Interviewer: The surface this nanobody covers is the end of a helix and the loop after it, with a few neighbouring residues, on a thioredoxin family protein from Shewanella.

The target sequence is: MLTGQLDSATLLAQEDYQASYQDYEPDAAGLAPLQQVTEPTELLVIQGTWCPDCVREVPRLIRIAEQLNGTVFKLSHIGVDRDKTDPAGLAGRYDFNRIPTILVLRQGVELGRIVERPQTSLEQDLVDILGL

The starting nanobody is: EVQLVESGGGLVQPGGSLRLSCAASGFTFSMFWMSWVRQAPGKGLEWVAVINTDGSETDYVDSVKGRFTISRDNAKKSLYLQMNSLRAEDTAVYYCARGHYGPGGGGLPGNGVRGQGTLVTVSS

Computed backbone of the complex, before any changes:
């Protein structure tokens, strides 16, 4: 399992993350409002590479983020162990219980989050959190 | 279930002192940054102070710097706020919260609140 600060390329090198990534086709209609965003927005993901919900959702989010403006949307990852901790204590700065937790942040302030799975889809949940 | 129970509030004169306590249970206390937040009558929640996992890093809202001290005891799963030189504007319900909600934090103060809070009244 991978812990601490991770990048998307390291995660996609995991065989099961790669499979989920290859199987997902982002919804272009759901993406359209997100592609109009100009305010810098961080997507911070607390995840475990051992967790099936993370194996399903995080590669999907990576693929969605690739369809968005990378100077506007920044995707960041924190990996946790089975106790939901990391050696440097990075995840413990945030209130969370379940994983994946996808925080939507602007200038350090949380606008909302997606926990375990989206209510509709990752795209639509992001649209709703951002008020689009 | 995550529980945070605040205590130590009361009525105090301006210039007085109080020490608030927060008892934590249902989670690994030592792995989380902890905050104090407060809600003055008719106002929103305001972040007051934060402490990291081992207590080596703290920060405060400017209005309480030099007067308030946040501390923790991981063995007792407890968070504290020592409040000195209290002023009327410190009157509020005080809550402990799991996470960092000050500058550079990643959330809204209410996200980490679990308890009923403890009322501090500073009466002139």
């Amino acid at each position: 399992m991978l812990t601490g600060q991770l990048d998307s390329a390291t995660l996609l090198a995991q065989e099961d993350y790669q499979a989920s990534y290859q199987d997902y086709e982002p919804d272009a209609a759901g993406l359209a409002p997100l592609q109009q965003v100009t305010e810098p927005t961080e997507l911070l993901v607390i995840q475990g590479t051992w967790c099936p919900d993370c194996v399903r959702e995080v590669p999907r989010l990576i693929r969605i983020a690739e369809q968005l403006n990378g100077t506007v949307f920044k995707l960041s990852h924190i990996g946790v162990d089975r106790d939901k901790t990391d050696p440097a204590g990075l995840a413990g700065r945030y209130d969370f219980n379940r994983i994946p937790t996808i925080l939507v942040l602007r200038q350090g302030v949380e606008l909302g989050r997606i926990v375990e799975r989206p209510q509709t889809s990752l795209e639509q949940d992001l649209v709703d959190i951002l008020g689009l | 279930e995550v529980q945070l129970v605040e205590s130590g509030g009361g009525l105090v004169q301006p210039g007085g002192s109080l020490r608030l306590s927060c008892a934590a249970s249902g989670f690994t206390f030592s792995m989380f940054w902890m905050s104090w937040v407060r809600q003055a009558p008719g106002k929103g929640l305001e972040w007051v102070a934060v402490i990291n996992t081992d207590g080596s890093e703290t920060d405060y809202v400017d209005s309480v710097k030099g007067r308030f001290t946040i501390s923790r005891d991981n063995a007792k799963k407890s968070l504290y706020l020592q409040m000195n030189s209290l002023r009327a504007e410190d009157t509020a319900v005080y809550y402990c919260a799991r996470g960092h909600y000050g500058p550079g934090g990643g959330g809204l103060p209410g996200n980490g609140v679990r308890g009923q809070g403890t009322l501090v009244t500073v009466s002139s």

How do they meet?

Designer: The binder's CDR1 and CDR3 loops lie along target residues Gly92 to Asn97, and its framework Arg114 forms a salt bridge with target Asp95. Numbering is sequential along each chain, with no antibody scheme. All structures and binding outcomes here are computed, not measured.

Interviewer: Call the best design so far the template. In CDR1, binder Phe32 rests against target Gly92 and Phe96. Does F32V cost us anything in binding?

Designer: Yes, predicted binding drops. The variant has no reliable placement, so I can only infer that valine is too short to fill the ring's space.

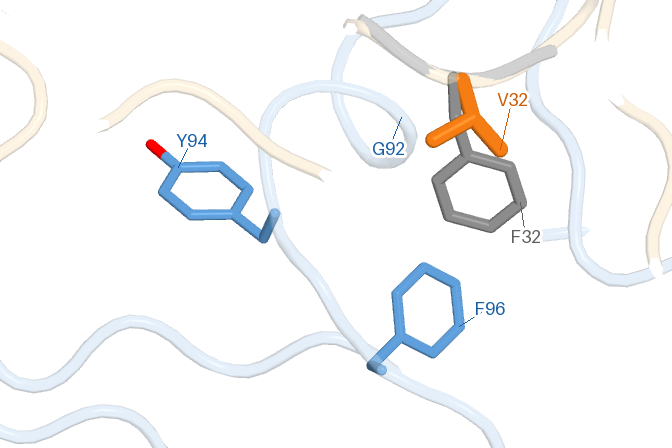
F32V laid onto the earlier pose, with the old side chain gray, the new one orange, and target Gly92, Tyr94 and Phe96 blue. The close-ups each come from a single predicted structure, whose polar contacts are dashed; the discussion ignores those that don't recur across predictions.

Interviewer: Binder Trp33 lies against target Gly92 and Arg93, with a backbone-to-backbone hydrogen bond to Gly92. How should W33F rank against the template?

Designer: Far below it in predicted binding, with no trustworthy pose. Phenylalanine has the same backbone, so the likely problem is a smaller ring covering less of the helix end.

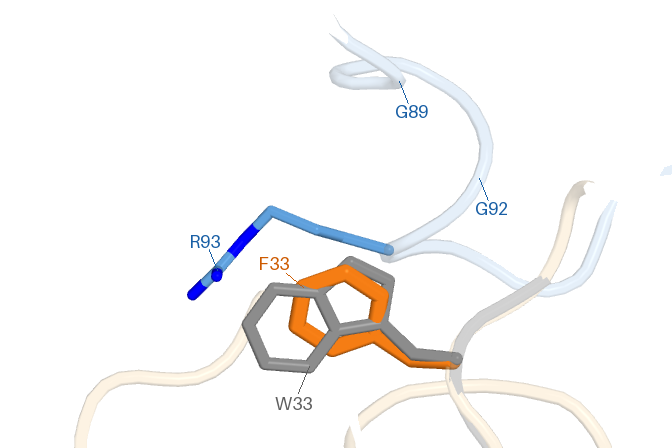
W33F laid onto the earlier pose, beside target Gly89, Gly92 and Arg93.

Interviewer: In CDR3, binder Gly106 only grazes target Tyr94, Leu105, Gly108 and Glu110. Is the G106T variant a stronger binder?

Designer: Yes, it is predicted to be stronger, and it becomes the template. Thr106 settles against target Tyr94. It probably fills space that glycine leaves empty, and may also steady the loop.

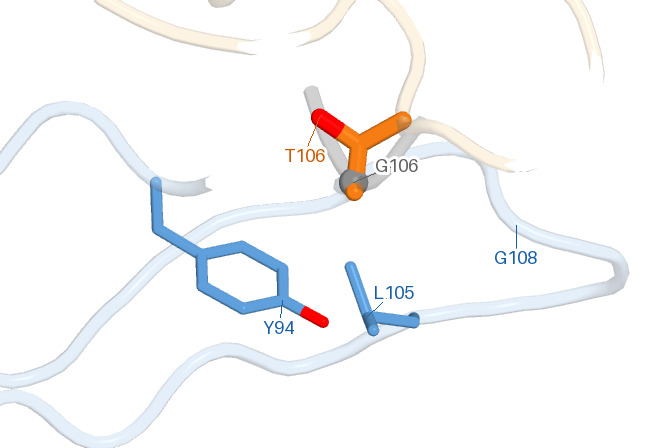
G106T with target Tyr94, Leu105 and Gly108.

Interviewer: Binder Arg98, also in CDR3, lies against target Asp95 in a salt bridge, and hydrogen-bonds to Asn97 and the Phe96 backbone. What does R98Q do to affinity?

Designer: It sharply reduces predicted affinity, and no dependable pose emerges. Glutamine is shorter and neutral, so it cannot form the salt bridge and probably cannot span those partners.

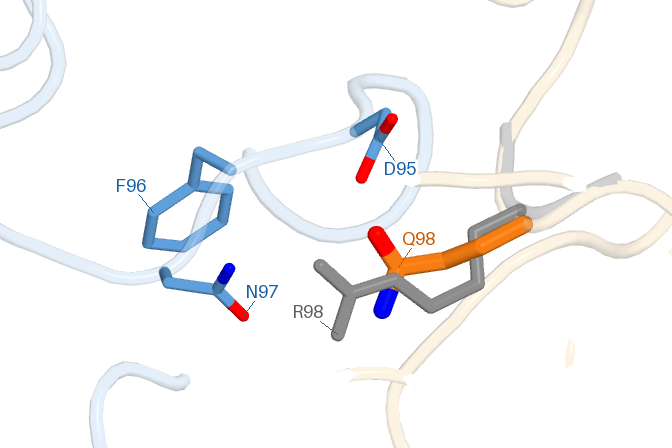
R98Q laid onto the earlier pose, near target Asp95, Phe96 and Asn97.

Interviewer: Binder Phe32 and Trp33 together cover target Gly92, Arg93 and Phe96. Is binding impaired by F32R with W33R?

Designer: Yes, severely in the prediction, and the binder's position is uncertain. Trading aromatic faces for positive charges near target Arg93 is a plausible cause, but neither edit can be blamed separately.

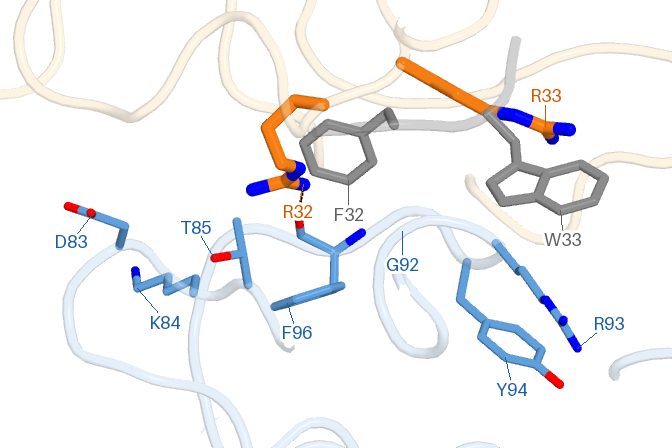
F32R and W33R with target residues including Gly92, Arg93 and Phe96.

Interviewer: Binder His100, in CDR3, leans on target Arg93, and their backbones share a hydrogen bond. Can H100R be regarded as beneficial?

Designer: Yes, it benefits modelled binding and joins Thr106 in the template. Arg100 keeps both interactions, although it puts like charges close together and binder Trp33 loses its packing against target Gly92. The contacts don't explain the gain; perhaps a long, flexible chain fits better along Arg93.

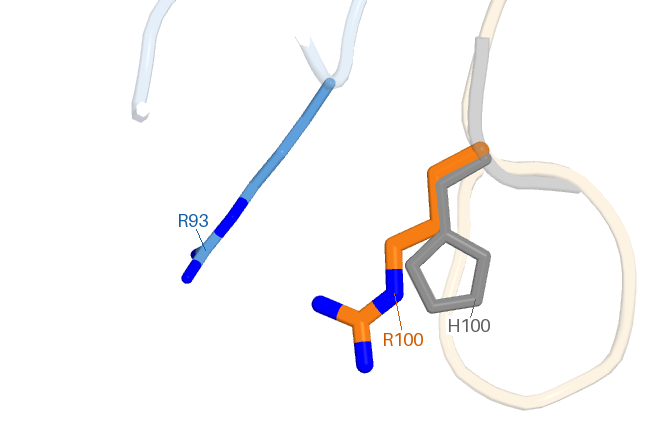
H100R beside target Arg93.

Interviewer: Binder Thr106 touches target Tyr94. Does T106N cost us any binding?

Designer: Yes, computed binding falls, so threonine stays. Yet Asn106 still touches Tyr94 and adds a hydrogen bond to the target's Arg93 backbone, while binder Arg98 gains packing against target Asp95. The loss isn't evident from these contacts, though an amide can pay more to shed water than a new bond returns.

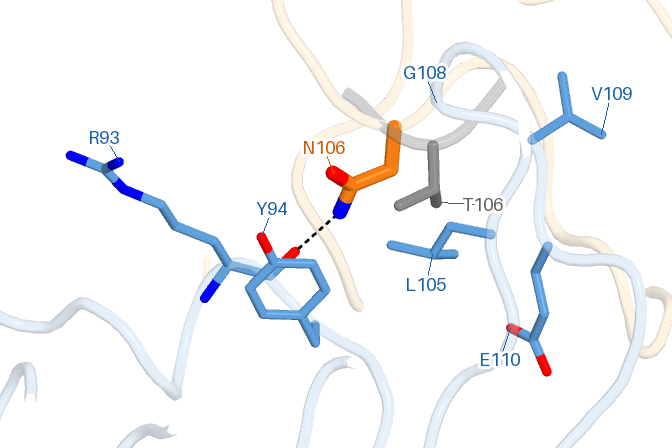
T106N with target residues including Arg93, Tyr94 and Leu105.

Interviewer: Binder Arg98 ties together target Asp95, Phe96 and Asn97. Where does R98K rank against the template?

Designer: Far below it, by prediction. Lys98 lies against Asp95 and keeps the salt bridge and the bond to the Phe96 backbone, but the Asn97 bond goes and the binder shifts. Charge alone seems insufficient: arginine's broad guanidinium group can bridge partners that lysine's compact tip may not reach together.

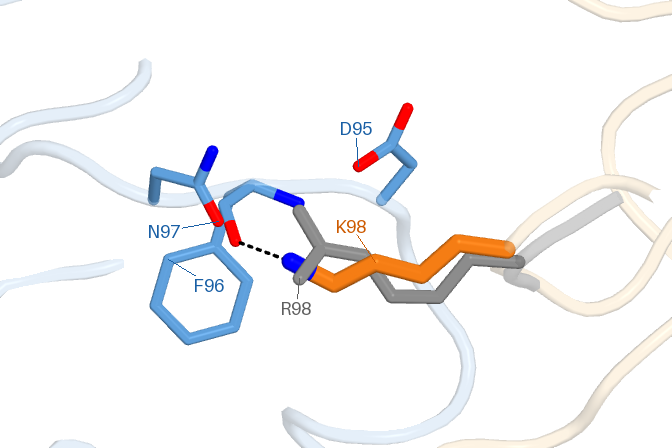
R98K with target Asp95, Phe96 and Asn97.

Interviewer: Binder Trp33 now rests on target Arg93 and retains its backbone bond to Gly92. Does W33Y make a stronger binder?

Designer: No, it is expected to be much weaker, and its pose is unresolved. Tyrosine fares like phenylalanine despite its hydroxyl, which suggests that the size and shape of tryptophan's double ring matter.

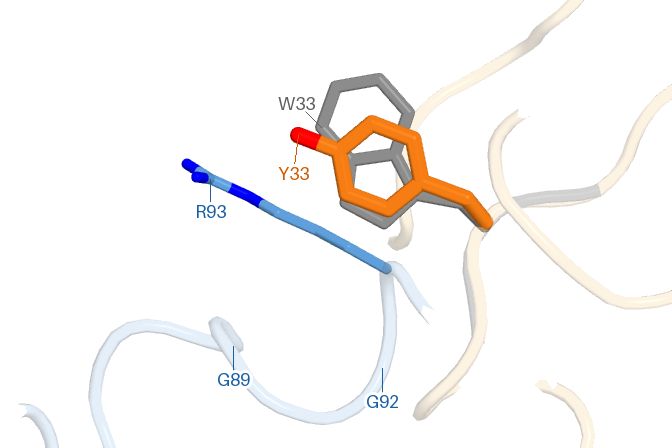
W33Y laid onto the earlier pose, beside target Gly89, Gly92 and Arg93.

Interviewer: Back at binder Thr106, against target Tyr94, what does T106V do to affinity?

Designer: It greatly reduces computed affinity, leaving no reliable contacts to inspect. Valine has nearly threonine's shape, with a methyl replacing the hydroxyl. Since polar asparagine loses less, this position may need polarity as well as compact shape, although no hydrogen bond from Thr106 to the target is predicted.

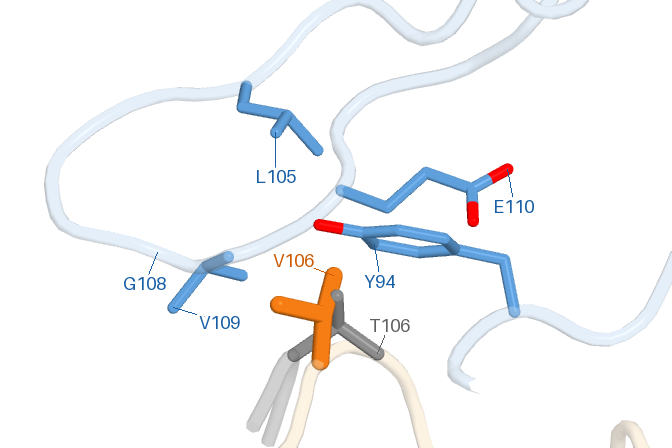
T106V with target residues including Tyr94, Leu105 and Glu110.

Interviewer: Binder Trp33 and Arg100 both touch target Arg93, and bond to the backbones of Gly92 and Arg93 respectively. Is binding impaired by W33E with R100W?

Designer: Yes, predicted binding is badly impaired, with no convincing pose. Losing Trp33 could be enough, given the other edits there, but this pair doesn't isolate either change.

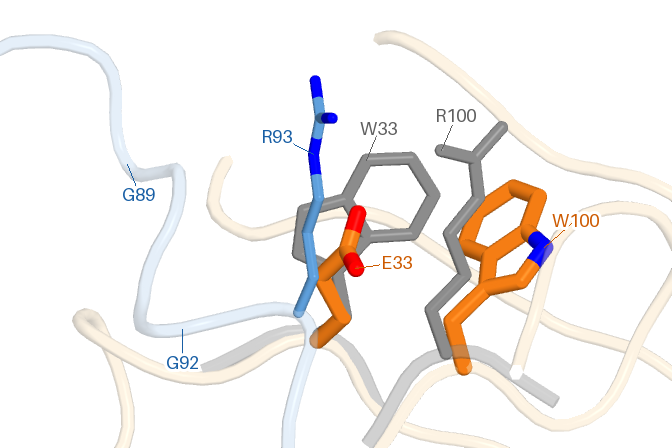
W33E and R100W laid onto the earlier pose, near target Gly89, Gly92 and Arg93.

Interviewer: This round repeats R98Q, now with binder Arg100 nearby. Arg98 still holds target Asp95, Phe96 and Asn97. Can the edit be considered beneficial here?

Designer: No, it is again predicted to be highly detrimental, and the binder cannot be placed with confidence. A positive charge two residues away apparently cannot stand in for Arg98.

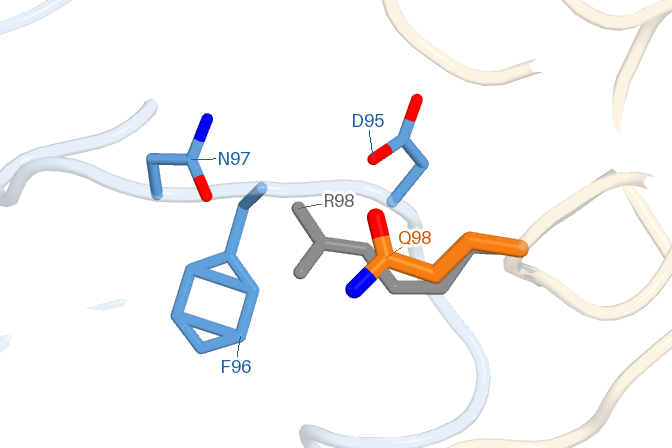
R98Q laid onto the earlier pose, with target Asp95, Phe96 and Asn97.

Interviewer: Does R98W, replacing that same arginine on the target's Asp95 loop, cost us binding?

Designer: Yes, a great deal of predicted binding is lost. The nanobody adopts a different pose, with Trp98 against target Tyr21 and Gln22 and its backbone hydrogen-bonded to Gln22. A bulky, neutral ring presumably cannot satisfy the original polar site, and the new contacts don't compensate.

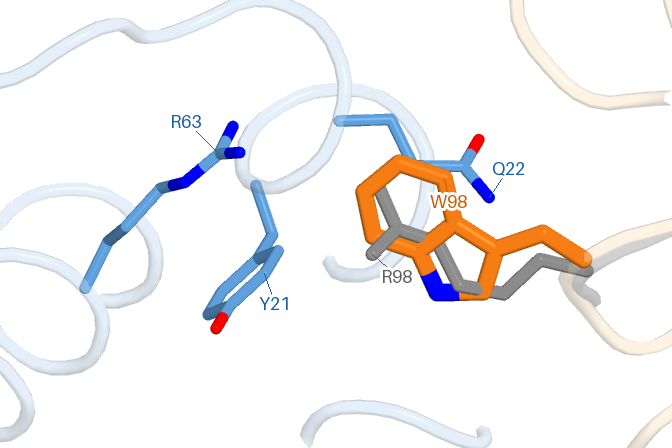
R98W with the old binder laid onto the new pose, near target Tyr21, Gln22 and Arg63.

Interviewer: Binder Phe32 still sits against target Gly92 and Phe96. How does F32L rank against the template?

Designer: Far below it in modelled binding, without a settled pose. Leucine and valine are both hydrophobic and both lose, so the flat ring is probably what counts. Glycine has no side chain, which lets a ring lie close to its backbone.

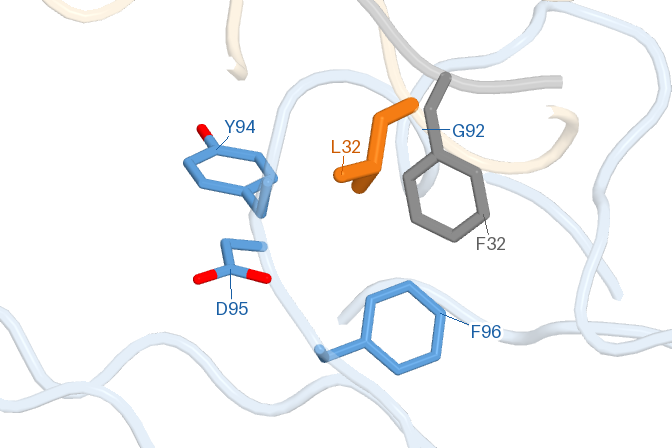
F32L with target Gly92, Tyr94, Asp95 and Phe96.

Interviewer: Binder Arg100 runs alongside target Arg93, backbones bonded and like charges close. Is the R100Y variant a stronger binder?

Designer: No, it is predicted to be far weaker, and its placement is unreliable. Removing the like charge isn't enough. A rigid ring larger than histidine's may fit poorly where a flexible chain can adjust.

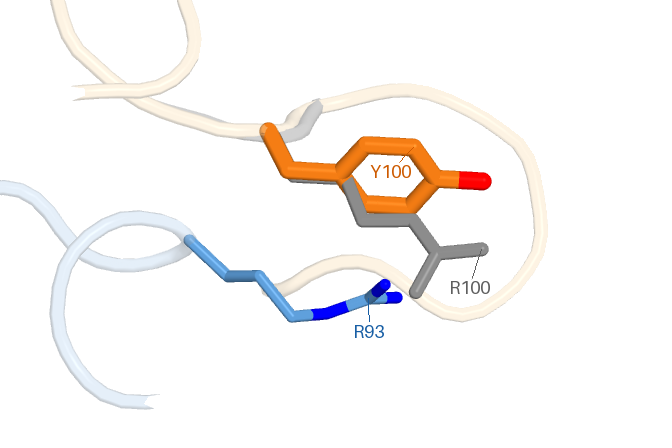
R100Y beside target Arg93.

Interviewer: And R100G, which removes the binder side chain lying along target Arg93: what does that do to affinity?

Designer: It reduces expected affinity steeply. The backbone bond survives, but the packing disappears and the pose shifts. Binder Trp33 gains a hydrogen bond to the target's Gly89 backbone and rests on Gly92 again. I infer that these cannot replace a side chain against Arg93, and glycine may also loosen the loop.

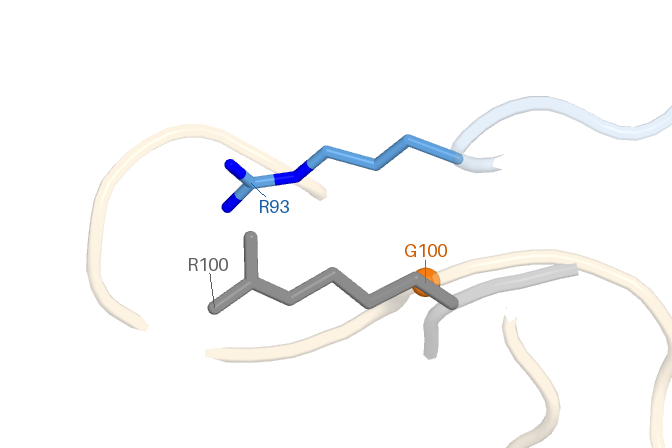
R100G beside target Arg93.

Interviewer: Binder Met31, in CDR1, touches target Thr85, while binder Arg100 has its packing and backbone bond with target Arg93. Is binding impaired by M31H with R100K?

Designer: Not at all; predicted binding is enhanced, and both edits enter the template. His31 still touches Thr85. Lys100 keeps the packing and backbone bond without the close approach of like charges. Less repulsion is a plausible reason, but neither edit appears alone, so the credit belongs to the pair.

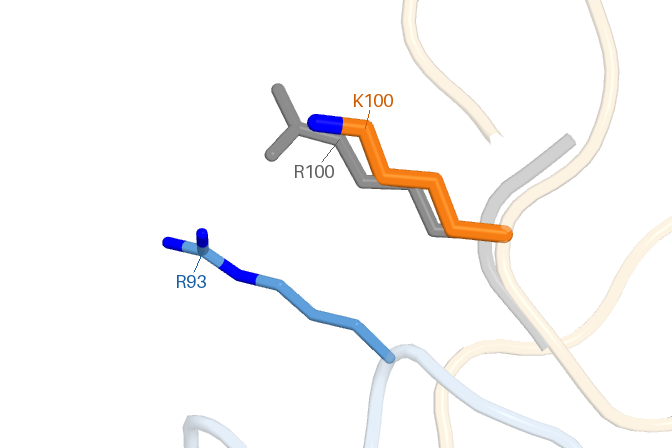
R100K beside target Arg93.

Interviewer: Which design ranks best overall?

Designer: The one carrying M31H, H100K and G106T relative to the start. It is predicted to bind far better than the starting nanobody, with a confidently modelled interface.

Its sequence is: EVQLVESGGGLVQPGGSLRLSCAASGFTFSHFWMSWVRQAPGKGLEWVAVINTDGSETDYVDSVKGRFTISRDNAKKSLYLQMNSLRAEDTAVYYCARGKYGPGGTGLPGNGVRGQGTLVTVSS

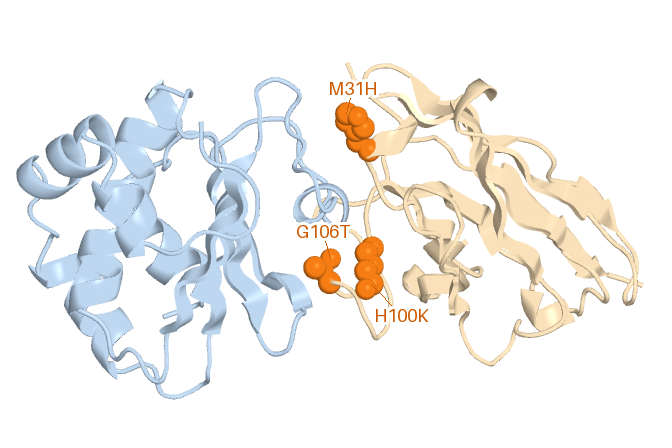
The whole final complex, with the target pale blue, the binder pale orange, and side chains that differ from the start as orange spheres.

Interviewer: So what does this target want from a binder?

Designer: The predictions favor aromatic cover at the helix end and a precise polar fit on the loop after it. Binder Phe32 lies against target Gly92 and Phe96, while binder Trp33 covers target Arg93 and bonds to the Gly92 backbone. Binder Arg98 links target Asp95, Phe96 and Asn97, with the binder's Arg114, never varied, also pairing with Asp95.

At binder position 100 they favor a long, flexible lysine or arginine along target Arg93, and at 106 a small, polar threonine against target Tyr94. Histidine fits at binder position 31, though its own contribution is unknown.

They argue against aliphatic replacements at 32, smaller rings at 33, replacing Arg98 even with lysine, tyrosine or glycine at 100, and valine or asparagine at 106. On this surface, even a conservative-looking edit can cost much of the predicted binding.